Target, the glycosyl transferase family 28 C-terminal domain-containing protein from Alphaproteobacteria: MILVTVGTQLPFDRLIRAVDAIAPQFDVPFFAQIGQGAYQPENMRWGATIPPSEFDDMMRDARLIVSHAGTGTFLTARRFGKPVVLFPRRAAFGEHRNDHQMATIGRLADIPGVIGAMDEADLAPALRQGLEQDMPAVSEDSDQRDAFLHALSDFMQTGKLAKAPS
Starting nanobody and first reference, numbered sequentially along the chain: DVQLVESGGGLVQAGGSLGLSCAASGTISNVKIMGWYRQAPGKQREMVATSIKNGGTYYADSAKGRFTISRDNAKNTVYLQMNSLKPEDTAVYYCNYYVNDGEGGGIDYWGQGTQVTVSS

Modelled complex:
């Protein structure tokens, strides 16, 4: 399945509507977490929230995450080893106070398994690319995985890698 | 008060065919997604086929090329044509309707299930 998320605090109807419109083009079921959004999908299963008891199973079952370009969203996708399409909230559309999510995509664009979609027209190609990602095992053990995630978290906050990963 | 009722299950030889149907009792409108799921003994329920009102279909890899989902929106009925059946297809088959009428999300309706048994 493709999991579409927008978080629980801010609506993102522009993303949900755009993904809903292209969903019939794909041979994969979709689930949309729409949060406080008003647009109700026609071509996807959806809910305002994902129950905490179901979240891990939905993340494990997902082949691709599609979401707003938040730091937390990226880190969650990496924790579960999932490719992610990031679609930025825009201040011009009243979706966020500023355009910080566009900068987040710019910092994450070269990371394997991360695909930026800057506007609605980019979503269908981005989803196709995301479904074709071969996500290798991220870590052989939890210590290496945790160290990798910490380095990525530091990079996302500072914009710089402390040193080249080996 | 909506109930879904599957029919068409039974015993069939390997390589044979079965047609499943599912009808809703009671009034139901605006069915966005209709689908078929199955559960073999000791296994989790899995999706087999899904039909979106706007024409999209999706099949599990195990069903592709052998199974065909169709729907009749006027009758609120969904069908599953199963061809080239294998012993691995033995399961209880459930129909599922997804209705977009909840304020916090859509509502899933499930059938009681129909047994399909494929003998070798």
């Amino acid at each position: 399945m493709i999991l579409v998320t927008v978080g629980t605090q801010l609506p993102f109807d522009r993303l949900i509507r755009a993904v809903d419109a292209i969903a019939p083009q794909f041979d994969v079921p979709f689930f949309a977490q729409i949060g406080q959004g008003a647009y109700q999908p026609e071509n996807m299963r959806w809910g305002a929230t994902i129950p905490p008891s179901e979240f891990d199973d939905m993340m494990r079952d997902a082949r691709l995450i599609v979401s707003h370009a938040g730091t937390g969203t990226f880190l969650t996708a990496r924790r579960f080893g999932k490719p992610v399409v990031l679609f930025p909230r825009r201040a011009a559309f009243g979706e966020h106070r500023n355009d910080h999510q566009m900068a987040t995509i710019g910092r994450l664009a070269d990371i394997p398994g991360v695909i930026g979609a800057m506007d609605e027209a980019d979503l269908a190609p981005a989803l196709r690319q995301g479904l074709e990602q071969d996500m290798p095992a991220v870590s052989e053990d939890s210590d290496q995985r945790d160290a990798f995630l910490h380095a990525l978290s530091d990079f996302m906050q500072t914009g710089k890698l402390a040193k080249a990963p080996s | 008060d909506v109930q879904l009722v599957e029919s068409g299950g039974g015993l069939v030889q390997a390589g044979g065919s079965l047609g499943l149907s599912c009808a809703a009792s009671g009034t139901i409108s605006n069915v966005k997604i209709m689908g078929w799921y199955r559960q073999a003994p000791g296994k989790q329920r899995e999706m087999v086929a899904t039909s979106i009102k706007n024409g999209g279909t999706y099949y599990a890899d195990s069903a592709k090329g052998r199974f065909t989902i169709s729907r009749d929106n006027a009758k609120n009925t969904v069908y599953l044509q199963m061809n080239s059946l294998k012993p691995e297809d033995t399961a209880v088959y459930y129909c599922n309707y997804y209705v977009n009428d909840g304020e916090g999300g859509g509502i899933d309706y499930w059938g009681q299930g129909t047994q399909v048994t494929v003998s070798s």

Every structure and binding effect described here is a computer prediction; none has been measured in a laboratory.

## 1. I33V, G104S and G106R

Problem: In the reference, I33 in CDR1 lies against the target's M44 and R45. In CDR3, G104 shares a backbone-to-backbone hydrogen bond with the target's A48, and G106 only grazes the target's W46. This candidate trims I33 to valine, gives G104 a small polar side chain and puts a long, charged one at 106. Does the interface gain?

Solution: The candidate ranks lower, and the reference stands. The model gives no reliable placement for the new side chains, so their contacts cannot be read. Three substitutions arrive together, and this result alone cannot say which one matters.

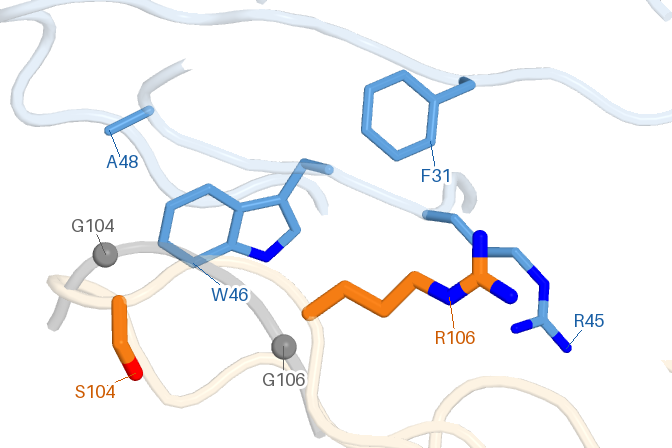
G104S and G106R, with the old side chains in gray, the new ones in orange and the target's F31, R45, W46 and A48 in blue, laid onto the earlier design's pose. The close-ups each come from a single predicted structure, whose polar contacts are dashed; the text counts only contacts that most of the models share.

## 2. N54G

Problem: N54 sits in CDR2, where it hydrogen-bonds to the target's N43. Glycine has no side chain. What happens when N54G is the only substitution?

Solution: N54G is predicted to impair binding, so the reference is unchanged. The variant's pose is too uncertain to show what replaces the lost contact. A likely reason is that glycine cannot supply the polar group that asparagine offers to N43.

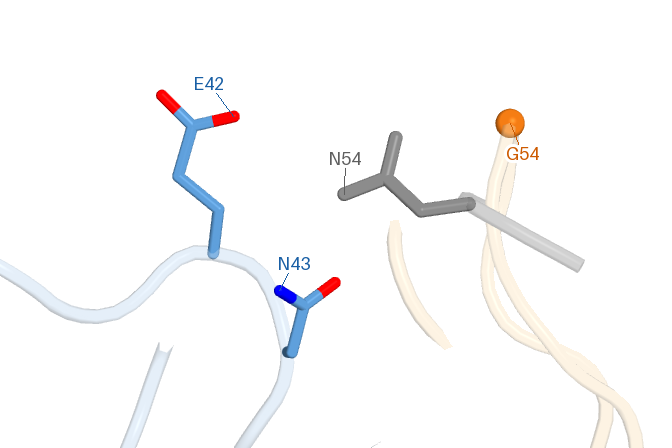
Close-up of N54G with the target's E42 and N43.

## 3. E103R

Problem: E103, in CDR3, has no lasting contact with the target. E103R reverses its charge from negative to positive. Can a residue that touches nothing still matter?

Solution: It seems so: the candidate scores below the reference, which is kept. The model is unsure where R103 goes, and the contacts offer no explanation for the drop.

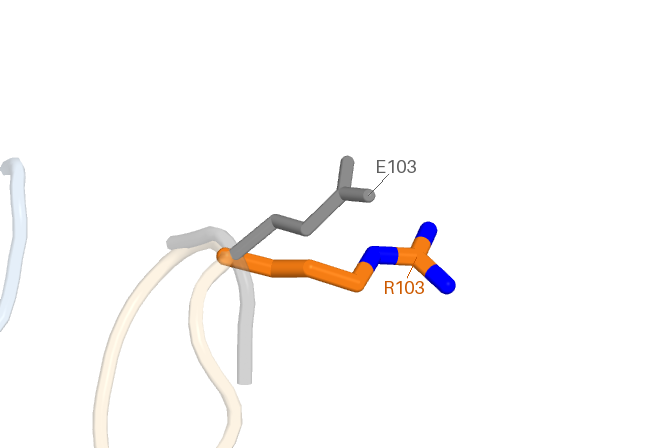
Close-up of E103R, with no target residue close enough to be drawn.

## 4. G56A

Problem: G56, in CDR2, just brushes the target's P24. G56A adds a single methyl group. Is that enough to shift the result?

Solution: The methyl group is predicted to be damaging here, and the reference does not move. With no dependable pose for A56, the cause stays open.

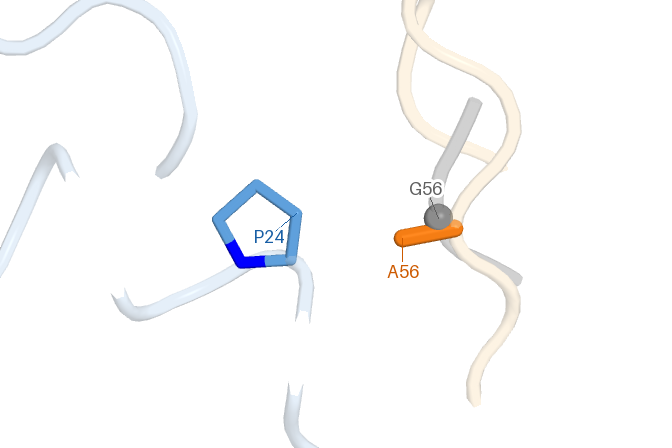
Close-up of G56A with the target's P24.

## 5. I33V

Problem: I33V returns, this time alone. Isoleucine at this CDR1 position rests on the target's M44 and R45, and valine is one carbon shorter. How much does that carbon count?

Solution: I33V ranks lower by itself, so it is enough to cost the starting design rank without any help from positions 104 or 106. The reference remains. Although V33 cannot be placed with confidence, its smaller hydrophobic surface probably covers M44 and R45 less well.

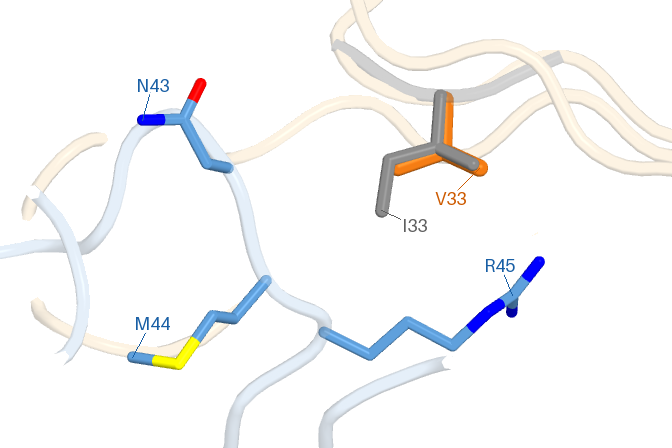
Close-up of I33V with the target's N43, M44 and R45, laid onto the earlier design's pose.

## 6. I33F, Y58I and Y98W

Problem: I33 touches the target's M44 and R45. Y58, in CDR2, lies against D27, V28 and P29 of the target. Y98, in CDR3, covers the target's R45 and W46 and hydrogen-bonds to the backbone of W46. The candidate enlarges 33 and 98 into bigger aromatics and swaps the tyrosine at 58 for isoleucine. Is the trade worthwhile?

Solution: The candidate scores above the reference and replaces it. F33 now reaches N43 as well as M44 and R45, and W98 still covers R45 and W46. I58 keeps only D27, and N100 loses its hydrogen bonds to W46 and to the backbone of P41. The larger aromatic surfaces may outweigh these losses, but the three substitutions cannot be credited separately.

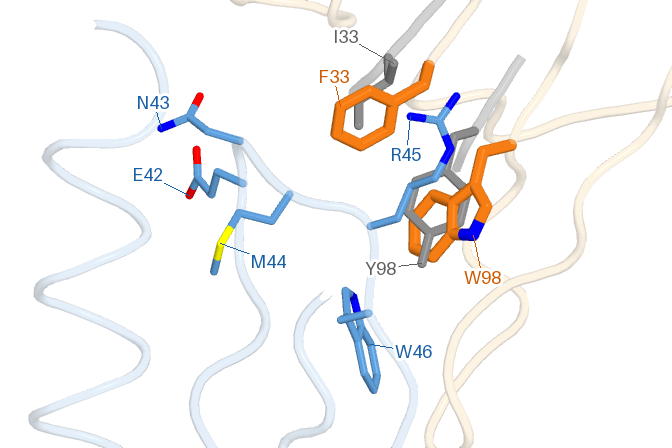
Close-up of I33F and Y98W with the target's E42, N43, M44, R45 and W46.

## 7. N54G, G56A and E103R

Problem: Three substitutions already seen singly are now combined on the new reference. In this background, N54, G56 and E103 all lack a steady contact with the target. Do they behave as before?

Solution: Together they are predicted to be advantageous, and the candidate becomes the reference. A56 lightly meets the target's P24, and R103 lightly meets W46, while G54 touches nothing. N54 had no hydrogen bond left to lose here, which may be why glycine is now acceptable. The gain belongs to the group, not to any one member.

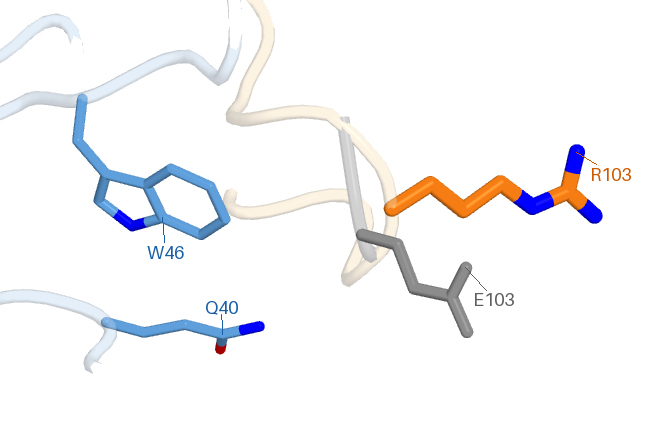
Close-up of E103R with the target's Q40 and W46.

## 8. F33V, I58Y and W98Y

Problem: F33 covers the target's N43 and M44, I58 skims F26 and D27, and W98 covers R45 and W46. This candidate puts valine at 33 and returns 58 and 98 to tyrosine, the starting residue at both. How does the reference compare with this version?

Solution: The candidate ranks far lower, and the reference is retained. None of the three new side chains has a trustworthy position. The result is consistent with a need for large aromatic surface at 33 and 98, though the share of each substitution is unknown.

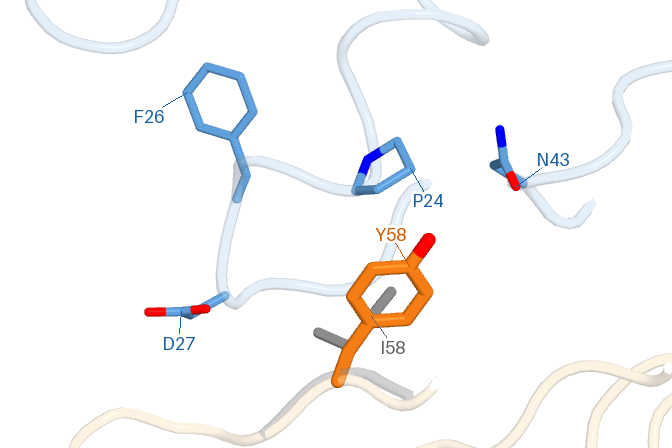
Close-up of I58Y with the target's P24, F26, D27 and N43, laid onto the earlier design's pose.

## 9. W98E

Problem: W98 in CDR3 spreads over the target's R45 and W46. Glutamate is smaller but carries a negative charge, which could in principle attract positive R45. Which matters more at this spot?

Solution: W98E is expected to reduce affinity severely, and the reference holds. No credible pose shows E98 pairing with R45. Since this is a lone substitution, the loss traces to position 98, probably because glutamate lacks the broad aromatic surface that suits W46.

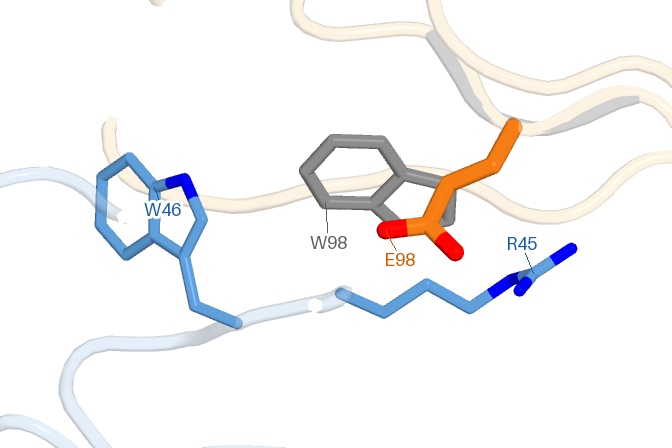
Close-up of W98E with the target's R45 and W46, laid onto the earlier design's pose.

## 10. I52A

Problem: I52, in CDR2, lies against the target's N43. I52A cuts the side chain back to a methyl group. Does less bulk weaken the contact?

Solution: The smaller residue is expected to enhance affinity, and I52A enters the reference. A52 still meets N43. Nearby, G54 gains a backbone-to-backbone hydrogen bond with E42, and the backbones of G55 and A56 each hydrogen-bond to N43. K32 no longer rests on E42, and M47 leaves P29. Alanine's small size may let this loop settle closer to the target.

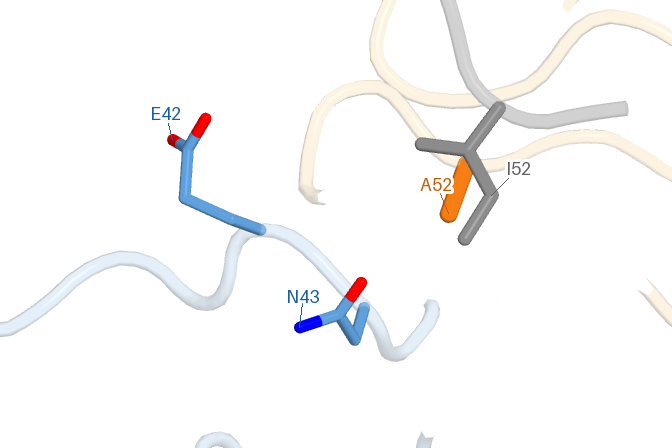
Close-up of I52A with the target's E42 and N43.

## 11. I58N

Problem: I58 in CDR2 now packs against the target's V28 and P29. I58N exchanges a greasy side chain for a polar one, within reach of negatively charged D27. Gain, loss or neither?

Solution: Neither, in effect: the substitution is predicted to be tolerated, ranking about level with the reference, which keeps I58. N58 hydrogen-bonds to D27 and stays against P29 but gives up V28. The new polar contact may roughly offset the lost hydrophobic one.

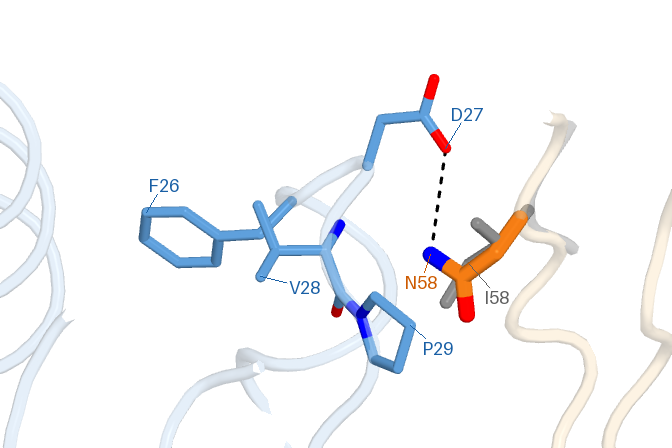
Close-up of I58N with the target's F26, D27, V28 and P29.

## 12. K32N

Problem: K32, in CDR1, forms a salt bridge with the target's E42. K32N removes the positive charge and leaves a shorter polar side chain. Can the interface afford that?

Solution: K32N is predicted to improve binding and is carried forward. N32 hydrogen-bonds to the backbone of the target's P41. Elsewhere, N96 loses its hydrogen bond to R45, and N100 loses one to Q40. On a simple count of contacts the gain is not explained, but the salt bridge is evidently not essential in these predictions.

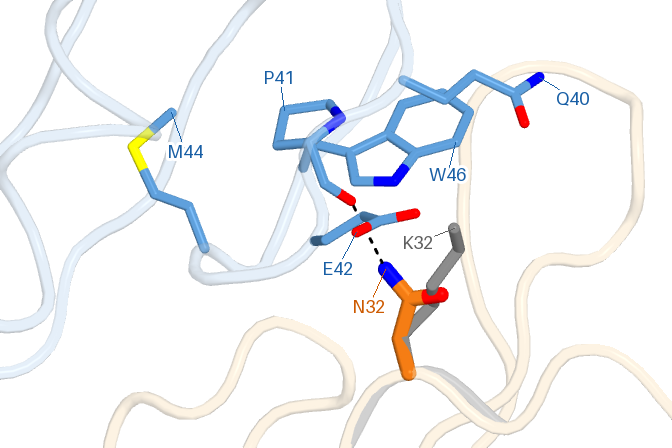
Close-up of K32N with the target's Q40, P41, E42, M44 and W46.

## 13. N32Y, I58Y and N100H

Problem: N32 hydrogen-bonds to the backbone of the target's P41, I58 rests on V28 and P29, and N100 in CDR3 lies against W46. The candidate places a larger ring at each position. Would more ring surface help here too?

Solution: This candidate scores far below the reference, which is untouched. None of the new side chains can be placed reliably. Excess bulk is a possible cause, but the three effects cannot be separated.

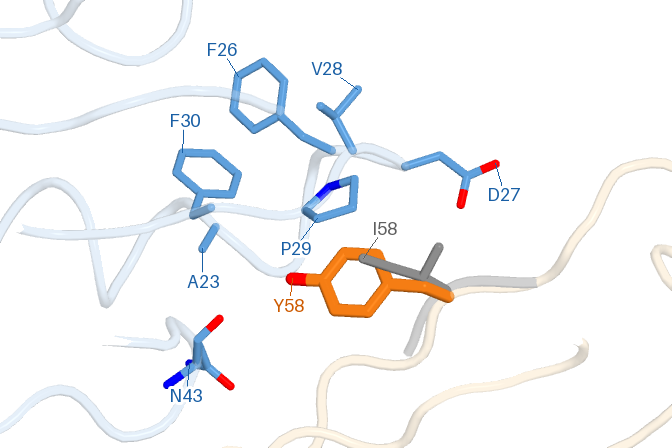
Close-up of I58Y with the target's A23, F26, D27, V28, P29, F30 and N43, laid onto the earlier design's pose.

## 14. G54V, N100L and D108N

Problem: G54 shares a backbone-to-backbone hydrogen bond with the target's E42. N100 lies against W46, and D108, in CDR3, barely reaches R45. The candidate adds a branched side chain at 54, makes 100 hydrophobic and neutralizes 108. What follows?

Solution: The combination is predicted to be highly damaging, and the reference stays. V54 only skims E42, L100 still covers W46, and N108 still barely reaches R45. The backbone hydrogen bonds from K53 to E42 and from G55 to N43 disappear, as does A52's contact with N43, while N96 regains its hydrogen bond to R45. Valine's bulk may disturb the CDR2 loop, though the other two substitutions could contribute.

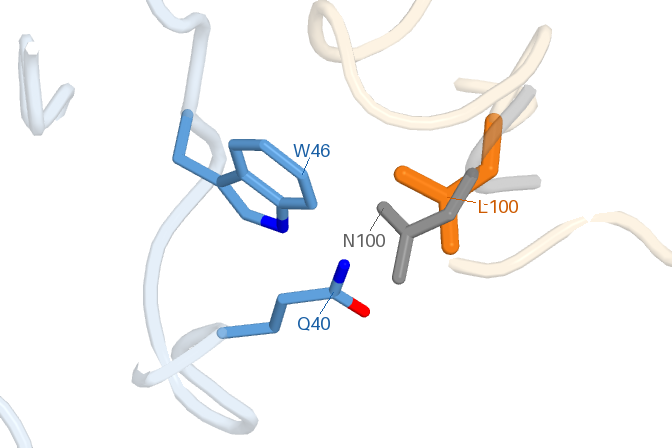
Close-up of N100L with the target's Q40 and W46.

## 15. G54Y, I58G and G105N

Problem: G54 keeps its backbone link to the target's E42, I58 covers V28 and P29, and G105 in CDR3 lightly touches W46 and G47. Here 54 becomes large and aromatic, 58 loses its side chain and 105 gains a polar one. Does the rearrangement pay?

Solution: It ranks far lower, leaving the reference as it was. The modelled contacts are too uncertain to interpret. A large residue at 54 may again be a poor fit, but this trial does not isolate it.

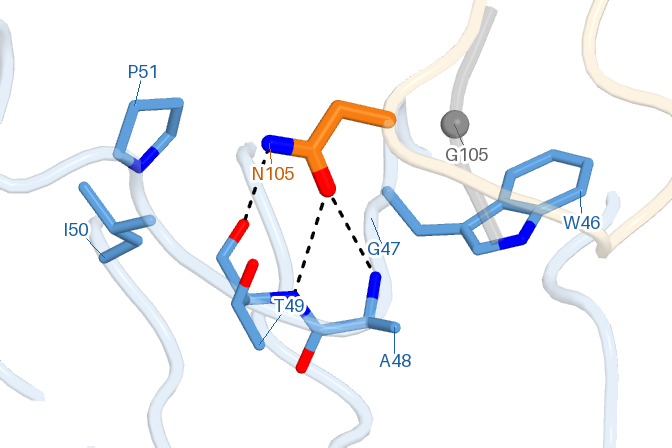
Close-up of G105N with the target's W46, G47, A48, T49, I50 and P51.

## 16. D101R

Problem: D101, in CDR3, makes no steady contact with the target. D101R turns its negative charge positive. Does anything change at the interface?

Solution: The candidate ranks higher and becomes the reference. R101 itself still touches nothing consistently. Around it, N32 now meets the target's W46, N100 hydrogen-bonds to Q40, and the backbone of G102 hydrogen-bonds to W46. The benefit therefore looks indirect, and the contacts do not reveal how the charge change produces it.

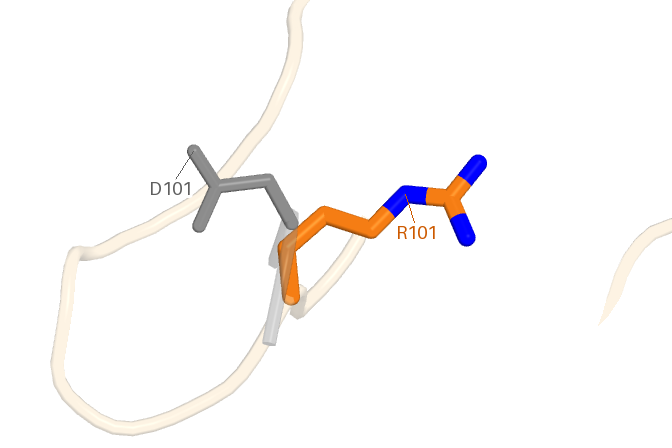
Close-up of D101R, with no target residue close enough to be drawn.

## 17. W98G, N100H and G104K

Problem: W98 covers the target's R45 and W46, N100 hydrogen-bonds to Q40 and rests on W46, and G104 brushes W46, G47 and A48. The candidate strips the side chain from 98, puts a ring at 100 and adds a long positive chain at 104. Can the new groups compensate?

Solution: The candidate is predicted to impair binding, so the reference is kept. G98 barely meets R45, and K104 finds no steady partner. H100 stays against W46 and hydrogen-bonds to its backbone, while D108 gains a salt bridge with R45. N32 loses both its contacts, and G102 loses its backbone hydrogen bond. Losing the aromatic surface at 98 is a likely contributor, but not an isolated one.

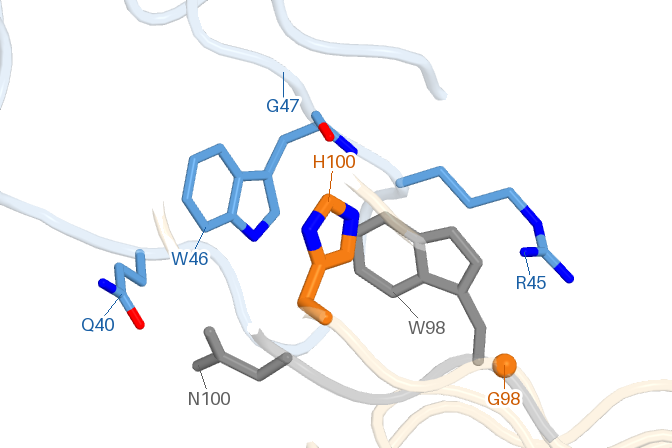
Close-up of W98G and N100H with the target's Q40, R45, W46 and G47.

## The final design

The best design overall is the reference that includes D101R. It ranks far above the starting nanobody and differs from it by K32N, I33F, I52A, N54G, G56A, Y58I, Y98W, D101R and E103R.

Final sequence: DVQLVESGGGLVQAGGSLGLSCAASGTISNVNFMGWYRQAPGKQREMVATSAKGGATIYADSAKGRFTISRDNAKNTVYLQMNSLKPEDTAVYYCNYWVNRGRGGGIDYWGQGTQVTVSS

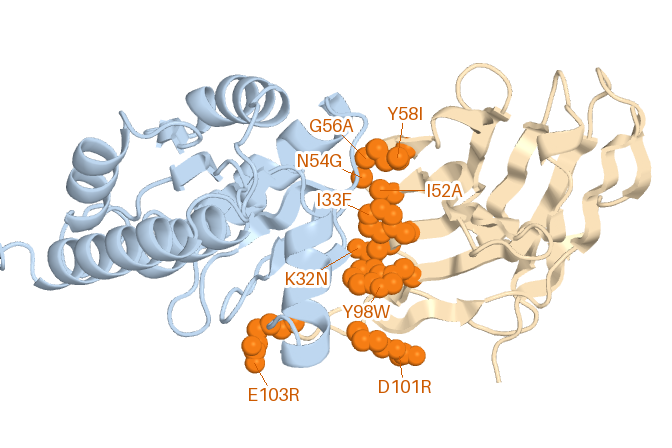
The whole final complex, with the target in pale blue, the binder in pale orange and the side chains that differ from the start as orange spheres.

## What this target wants from a binder

The predictions favor broad aromatic surface against the target's N43 to W46 stretch. W98 is the firmest case, because W98E alone is severely damaging. At 33, phenylalanine is favored: valine alone already ranks below isoleucine in the starting design, although F33 itself was tested only in company.

CDR2 appears to want small residues facing E42 and N43. A52 is supported on its own. G54 and A56 are favored only in the later background, since each ranks lower when placed singly in the starting design. Larger residues at 54 appear only in failing combinations, so avoiding them is sensible but unproven.

At 32, a short polar asparagine is favored over lysine. Position 58 accepts isoleucine or asparagine about equally, while its tyrosine and glycine replacements fail only alongside other substitutions. N100 is worth keeping near Q40 and W46, again on combined evidence.

Arginine at 101 helps without direct contact. Arginine at 103 depends on context: it ranks lower alone at first, yet in the final model it touches I34 and Q36 and hydrogen-bonds to G35, W46 and A48. The glycines at 104 to 106 are best left alone for now, as their replacements were tried only in losing groups.

The wider lesson is to retest substitutions as the background changes, and to protect the aromatic contact at W46 before chasing new charges.